# Shaping a minibinder against a Larkinella DUF4890 protein

A binder for this site has a mixed chemical problem to solve. The largely helical surface interleaves leucines and aromatic rings, which favor burial, with lysines and arginines, whose oily stems end in charges that need water or a polar partner. The target is a DUF4890 domain-containing protein from Larkinella, and the sequence may represent just one domain of it.

Target sequence: MHRVILSAAIVLLLSGPLRAQSTLSAEQKTQLKAWQEANLAELNLTEEQKPKVEAIQQTYRQGLADLKNSNGSRLAKYRTYNDLKERRNQQMSEVLTREQYKTYRQQQEEQEKELKKRRSSRN

The binder is a 66-residue, three-helix miniprotein.

Starting design: EEEEEEELEDLTLEELERIVDMFESMLFAAAIAAVEEGTEEAELQFESFEQDFDQFMDAVEKKLQQ

Predicted starting complex, target first:
């Protein structure tokens, strides 16, 4: 499921002079959005937790934006990205309950497994 | 590209594979971020990551052919 979304994004980039400044199709955006919404719903966030989780996610997205603009090598960017992930996990552990955090980490593990499977299988 | 080739020479195949896995994870994270932001700027950011990833993979493939 997830690797189809990533593969389609790559294919659309190569064919995309027809799409104004977007490499993600409407279908891809819908699937990614549904995936994110399902993950957040699974956490059963309280109303107090919701703005805190959103703030953590915004900090993470800003870190990704800063990484794109950095002048470092790709190896340095890889190390910085790893630090961003670890920092987000630490911040989530401070906001989420133990049970919610366990679910959050399982979601991250499933995502990583699906991405790794994509490299070894196209069919 | 020339800087990438020099850095790649010091890596084992196992280290290189882990970095490729992490770059794919980073590209996917950028796609998620683009959807969450919902702006053209965030989509351009994703395009930039995708271009960097494609260039990185070209360097990796070139290195492995030697």
């Amino acid at each position: 499921m997830h690797r189809v979304i990533l593969s389609a994004a790559i294919v659309l980039l190569l064919s995309g002079p027809l799409r104004a400044q977007s490499t993600l199709s409407a279908e891809q955006k819908t699937q990614l959005k549904a995936w994110q919404e399902a993950n957040l719903a699974e956490l059963n966030l309280t109303e107090e937790q919701k703005p805190k989780v959103e703030a953590i996610q915004q900090t993470y997205r800003q870190g990704l934006a800063d990484l794109k603009n950095s002048n470092g090598s790709r190896l340095a960017k890889y190390r910085t990205y790893n630090d961003l992930k670890e920092r987000r996990n630490q911040q989530m552990s401070e906001v989420l309950t133990r049970e919610q955090y366990k679910t959050y980490r399982q979601q991250q593990e499933e995502q990583e497994k699906e991405l790794k499977k994509r490299r070894s299988s196209r069919n | 590209e020339e800087e990438e080739e020099e850095e790649l020479e010091d890596l084992t195949l196992e280290e290189l594979e882990r970095i490729v896995d992490m770059f794919e994870s980073m590209l996917f994270a950028a796609a998620i971020a683009a959807v969450e932001e919902g702006t053209e700027e965030a989509e351009l950011q994703f395009e930039s990551f995708e271009q960097d990833f494609d260039q990185f993979m070209d360097a990796v493939e070139k290195k492995l052919q030697q």

Every structure here is computed, and every effect comes from comparing modelled interfaces rather than from measurement. Each candidate is made from, and judged against, the working design, meaning the best so far. Mutations always refer to the binder.

## Candidate 1: S25E

Ser25, in binder helix 2, lies against target Tyr81 and hydrogen-bonds to it. Glutamate here is predicted to be tolerated, with no real change, so the working design stays. Glu25 still bonds to Tyr81 and forms a salt bridge with target Lys85, but it also approaches target Glu112. Attraction and repulsion may roughly cancel.

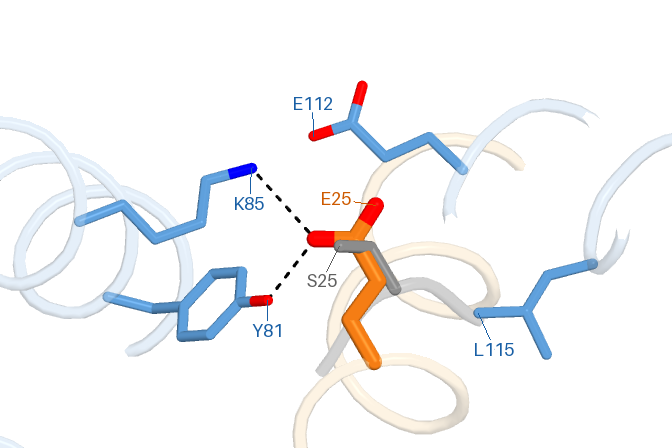
S25E near target Tyr81, Lys85 and Glu112, with the old side chain gray, the new one orange and target residues blue. Here and below, any dashes link polar atoms that lie close in one sampled model; the text counts only contacts that most of the models share.

## Candidate 2: R18K/S25E/F46Y

In helix 2, Arg18 grazes target Tyr78 and Ser25 bonds to target Tyr81, while Phe46 in helix 3 rests on target Thr23 and Leu24. The combination is predicted to improve binding greatly and becomes the working design.

Lys18 settles against Tyr78, Glu25 now hydrogen-bonds to target Tyr60 and Gln111, and Tyr46 touches target Leu13 as well as Leu24. Since S25E alone was neutral, the gain presumably needs at least one other mutation, but we cannot say which.

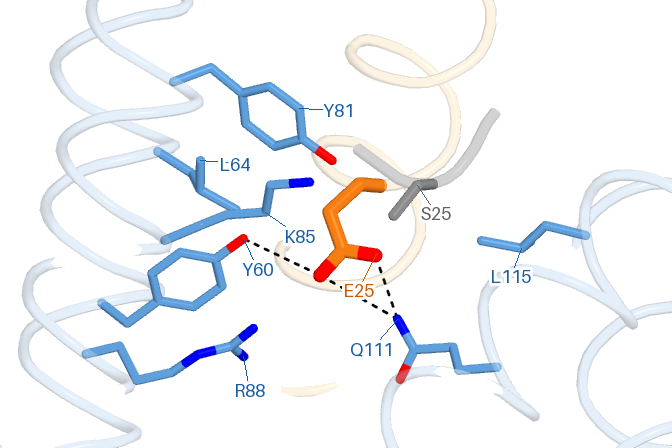
S25E among target Tyr60, Tyr81 and Gln111.

## Candidate 3: F28L/E50M

Phe28 in helix 2 sits among target Leu13, Leu32, Trp35 and Gln111, and Glu50 in helix 3 touches target Ser22. Predicted binding is essentially unchanged, and the pair is not kept. Leu28 loses Leu32 but holds its other partners, while Met50 finds target Leu18. A smaller hydrophobic residue seems adequate at 28, unless Met50 masks a cost.

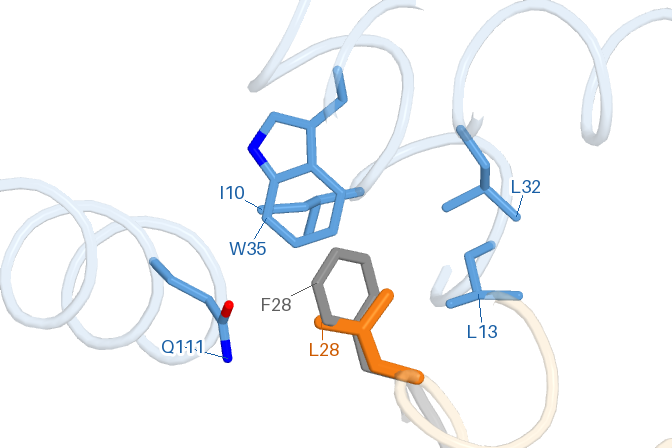
F28L beside target Leu13, Leu32, Trp35 and Gln111.

## Candidate 4: A34V

Ala34, in helix 2, only just reaches target Leu24. Valine is predicted to be tolerated but brings no gain, so it is left out. Val34 does pack against Leu24, while binder Ala29 slips off target Arg61, perhaps an even exchange.

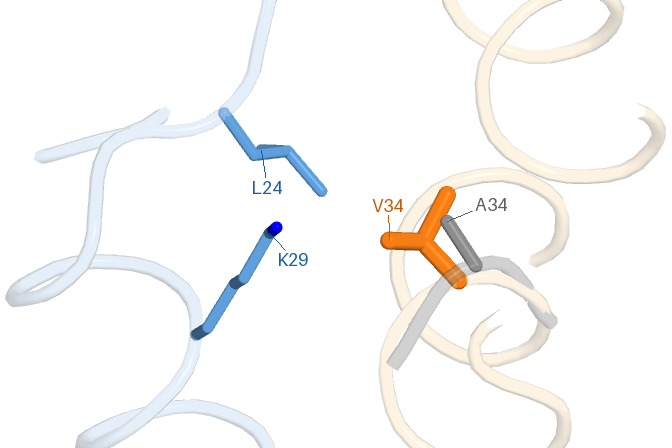
A34V near target Leu24 and Lys29.

## Candidate 5: I32Y/E36T/F49Y

Ile32 in helix 2 nestles among target Leu32, Trp35, Gln36 and Arg61. Binder Glu36 bonds to target Gln36 and pairs with Arg61, and Phe49 in helix 3 covers target Ala65 and Lys68. These mutations are predicted to be damaging and are dropped.

Tyr32 loses the leucine and tryptophan, and Thr36 keeps the hydrogen bond but not the salt bridge. Tyr49 bonds to the target backbone at Leu64 and Ala65. Lost hydrophobic packing plausibly outweighs those new bonds, though no mutation is isolated.

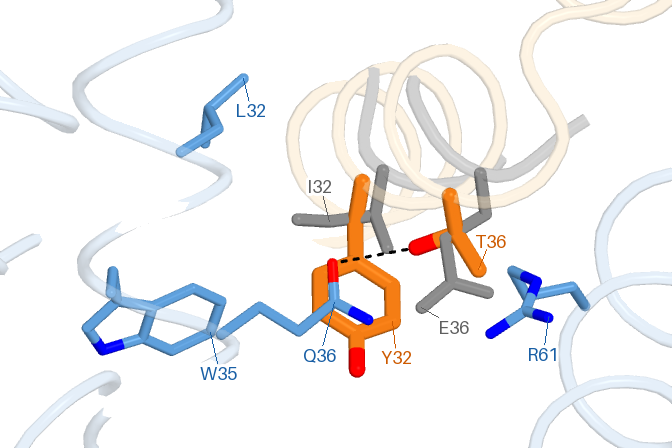
I32Y and E36T with target Leu32, Trp35, Gln36 and Arg61.

## Candidate 6: F28L/E43R/F56D

Phe28 occupies the patch around target Trp35. In helix 3, Glu43 forms a salt bridge with target Lys29, and Phe56 leans on target Arg74. The set is predicted to impair binding, so the working design stands.

Leu28 again loses target Leu32, Arg43 finds no stable partner, and Asp56 trades packing on Arg74 for a salt bridge. Because F28L was tolerated in candidate 3, suspicion falls on the charge reversal near Lys29 or the missing ring at 56.

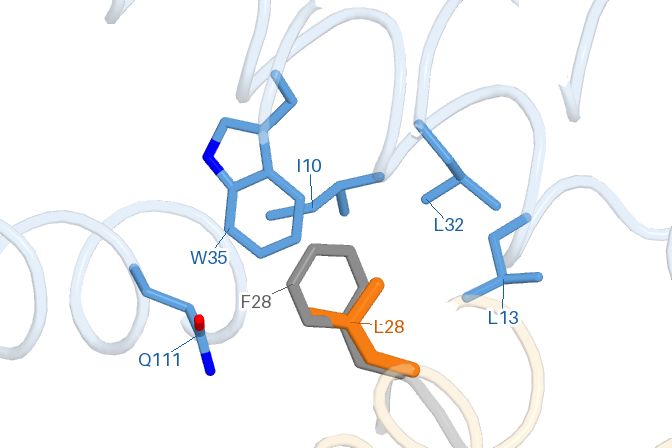
F28L against target Leu13, Leu32 and Trp35.

## Candidate 7: F49V

Phe49 lies across target Ala65 and Lys68. Shrinking it to valine is predicted to be advantageous, and this becomes the working design. Val49 touches only Lys68, and binder Asp52 stops packing on that lysine. The contacts do not explain the gain, although a compact side chain might let the helices seat more comfortably.

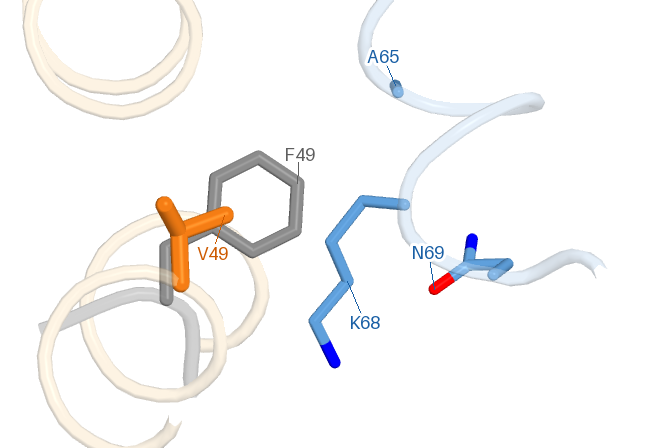
F49V facing target Ala65, Lys68 and Asn69.

## Candidate 8: I19L/Q45E

Ile19 in helix 2 packs against target Arg74 and Leu75, while Gln45 in helix 3 skims target Ala65, Lys68 and Asn69. The model predicts impaired binding, and neither mutation is retained. Leu19 keeps the same partners and Glu45 remains marginal. Binder Met26 loses target Leu67, but other contacts appear, leaving the cause unclear.

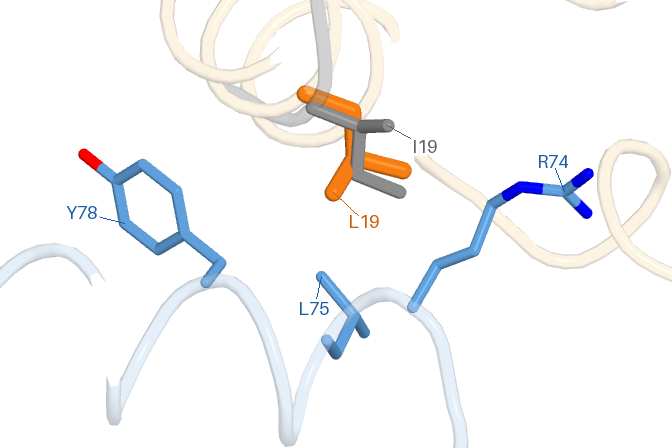
I19L next to target Arg74, Leu75 and Tyr78.

## Candidate 9: F56Y

Phe56 rests its ring on target Arg74. Adding a hydroxyl is predicted to be tolerated without benefit, so phenylalanine stays. Tyr56 preserves the packing and adds a hydrogen bond to Arg74, while binder Glu7 loses its salt bridge to that arginine and binder Glu5 gains one. Arg74 may simply be exchanging partners.

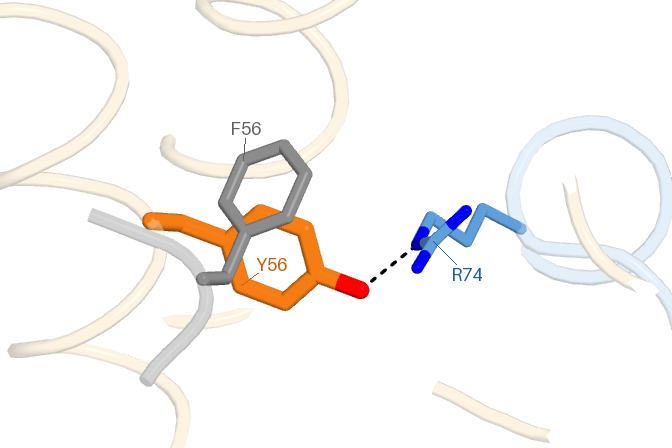
F56Y alongside target Arg74.

## Candidate 10: A34V/Q45T/V49E

Ala34 brushes target Leu24, Gln45 lightly touches the stretch around target Ala65, and Val49 packs on target Lys68. Together the mutations are predicted to be damaging, and they are discarded.

Val34 reaches Leu24, Thr45 has no lasting contact, and Glu49 lies against Lys68 without forming a salt bridge. A34V alone was neutral earlier, which points toward 45 or 49. An acid placed beside a lysine does not necessarily pair with it.

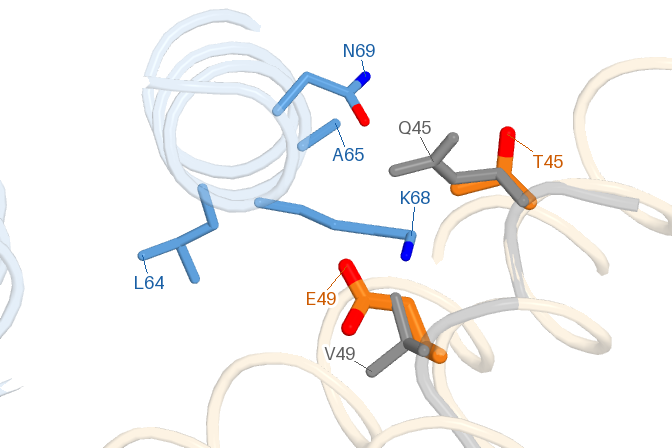
V49E and Q45T opposite target Ala65, Lys68 and Asn69.

## Candidate 11: M22Y/E50H

Met22 in helix 2 fits among target Lys77, Tyr78 and Tyr81, and Glu50 touches target Ser22. This pair is predicted to impair binding and is set aside. Tyr22 adds target Leu67 to its neighbors and His50 stays on Ser22, but binder Ala29 and Ile32 both leave target Arg61. The rigid ring may nudge helix 2 out of place, although His50 could contribute.

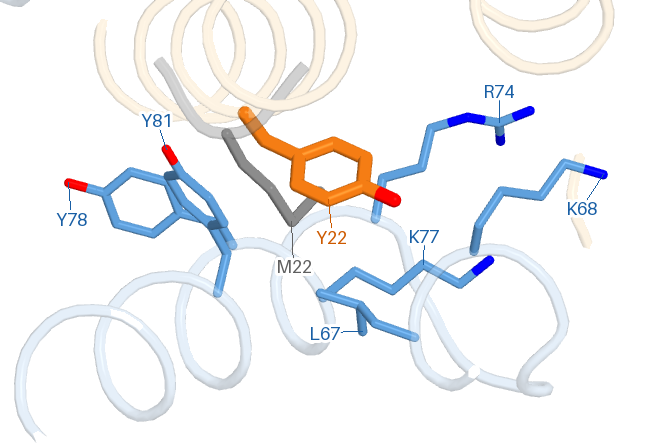
M22Y among target Leu67, Lys77, Tyr78 and Tyr81.

## Candidate 12: E25M

Glu25 hydrogen-bonds to target Tyr60 and Gln111 and packs against target Tyr60 and Tyr81. Methionine is predicted to be damaging, so glutamate remains. Met25 touches Tyr81 and Gln111 but makes neither hydrogen bond. With just one mutation involved, a fair inference is that this spot wants a polar partner despite its aromatic walls.

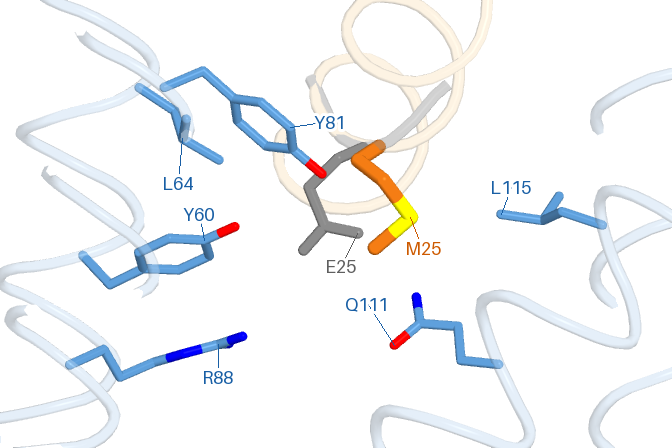
E25M beside target Tyr60, Tyr81 and Gln111.

## Candidate 13: Y46F

Tyr46 packs on target Leu13 and Leu24. Reverting to phenylalanine is predicted to be neutral, and the working design keeps tyrosine. Phe46 touches both leucines too, suggesting that the hydroxyl is dispensable and was probably not the source of candidate 2's gain.

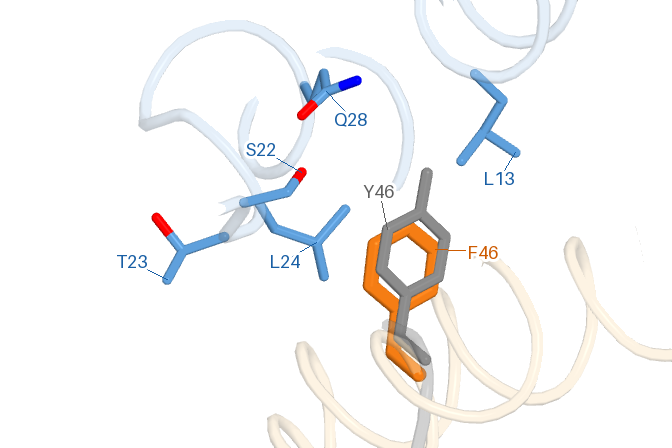
Y46F near target Leu13, Thr23 and Leu24.

## Candidate 14: A29S/E43Q

Ala29 in helix 2 touches target Arg61, and Glu43 pairs with target Lys29. Both changes together are predicted to be tolerated, with nothing gained, and are not adopted. Ser29 makes only glancing contact with target Arg61 and Leu64, while Gln43 gives up the salt bridge and rests on target Thr23. That ion pair therefore appears optional.

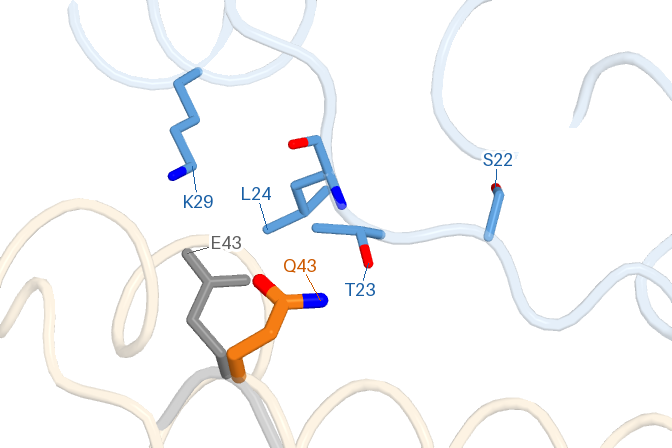
E43Q near target Thr23 and Lys29.

## Candidate 15: E7K/K18E/Y46H

Glu7 in helix 1 forms a salt bridge with target Arg74, Lys18 lies on target Tyr78, and Tyr46 covers target Leu13 and Leu24. The trio is predicted to impair binding and goes no further.

The binder shifts on the target. Lys7 has no consistent partner, Glu18 stays on Tyr78, and His46 leaves the leucines for target Lys29. Binder Phe28, Ala31 and Ile32 lose hydrophobic contacts too. Either a positive charge near Arg74 or the more polar ring at 46 could be responsible, and K18E cannot be excluded.

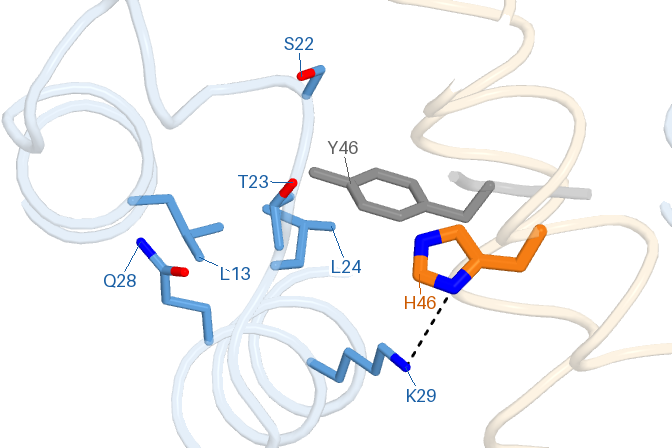
Y46H with target Leu13, Leu24 and Lys29.

## Candidate 16: F23Y/A34V

Phe23 in helix 2 packs against target Arg74, and Ala34 scarcely meets target Leu24. The pair is predicted to improve binding, and the working design takes both mutations.

Tyr23 keeps the packing and adds a hydrogen bond to Arg74, while Val34 makes fuller contact with Leu24. A34V was neutral on an earlier design, so the hydroxyl is an appealing explanation, but F23Y is not tested alone and the two may cooperate.

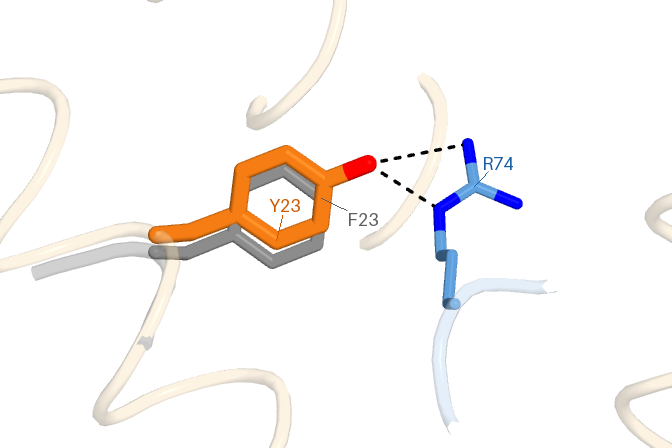
F23Y against target Arg74.

## Candidate 17: V34G

Val34 rests on target Leu24. Removing the side chain is predicted to be damaging, so valine stays. Gly34 makes no persistent contact, and binder Ala31 also loses Leu24. Since alanine and valine performed alike earlier, the cost may come from having no side chain at all, together with glycine's tendency to loosen helices.

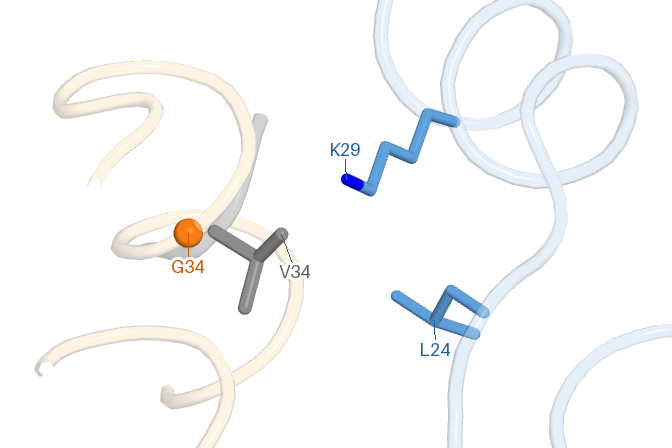
V34G opposite target Leu24 and Lys29.

## Candidate 18: V20I/M22N/E25W

Along helix 2, Val20 touches target Arg119, Met22 fits among target Lys77, Tyr78 and Tyr81, and Glu25 bonds to target Tyr60 and Gln111. These mutations are predicted to be severely damaging and are rejected.

Ile20 keeps Arg119, but Asn22 loses Lys77. Trp25 spreads over target Tyr81, Gln111, Glu112 and Leu115 without glutamate's hydrogen bonds. That echoes E25M, and a short polar residue at 22 may compound the loss, though the effects cannot be separated.

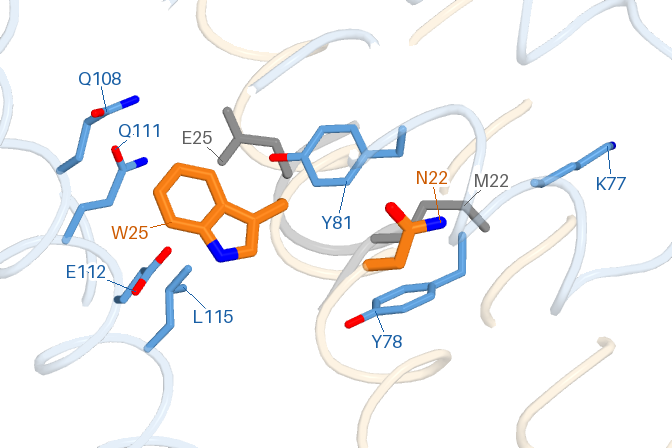
E25W and M22N among target Lys77, Tyr78, Tyr81, Gln111 and Leu115.

## Candidate 19: E25D/A33R

Glu25 bonds to target Tyr60 and Gln111, while Ala33 in helix 2 hardly touches target Arg61. The pair is predicted to be tolerated, with no net change, and the working design stands. The shorter Asp25 hydrogen-bonds to target Tyr81 instead, and Arg33 lies along Arg61 and bonds to target Gln62. Position 25 may accept different polar partners, unless Arg33 is compensating.

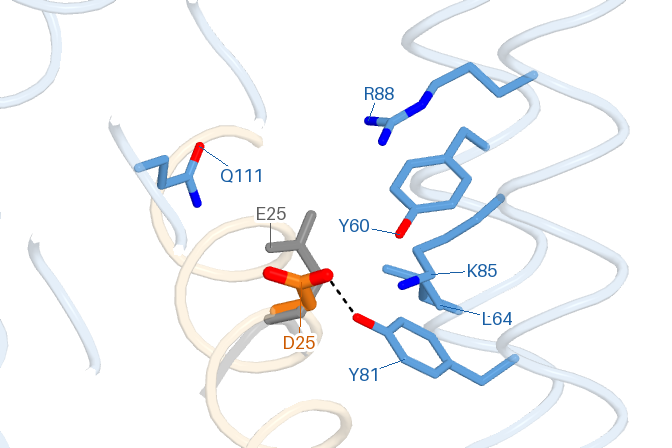
E25D near target Tyr60, Tyr81 and Gln111.

## What this target wants from a binder

The best design overall is candidate 16, which carries R18K/F23Y/S25E/A34V/F46Y/F49V. It is predicted to bind far better than the starting design, and its interface is modelled with confidence.

Final design: EEEEEEELEDLTLEELEKIVDMYEEMLFAAAIAVVEEGTEEAELQYESVEQDFDQFMDAVEKKLQQ

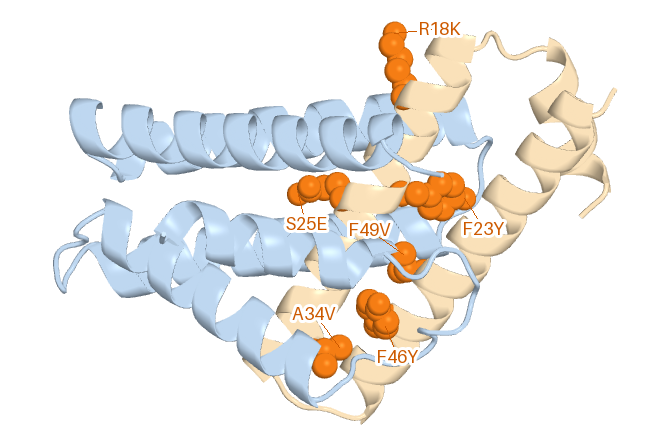
The final complex, with the target pale blue, the binder pale orange and side chains that differ from the start as orange spheres.

Binder helix 2 carries much of the interface. The predictions favor hydrophobic residues at 28 and 32 against target Leu32 and Trp35, and methionine at 22 beside target Tyr78 and Tyr81. Position 25 does best with a hydrogen-bonding side chain, such as glutamate reaching target Tyr60 and Gln111. Around target Leu13 and Leu24, they favor a small aliphatic residue at binder position 34 and phenylalanine or tyrosine at 46.

At the basic residues, the favored arrangement surrounds target Arg74 with binder Glu4, Glu7, Tyr23 and an aromatic ring at 56, and places compact Val49 against target Lys68.

The clearest things to avoid, according to the predictions, are methionine at 25 and glycine at 34. Evidence from combined mutations also argues, less directly, against tryptophan at 25, tyrosine at 22 or 32, asparagine at 22, histidine at 46, and positive charges at 7 or 43. Extra bulk or an added hydrogen bond is no guarantee of better predicted binding.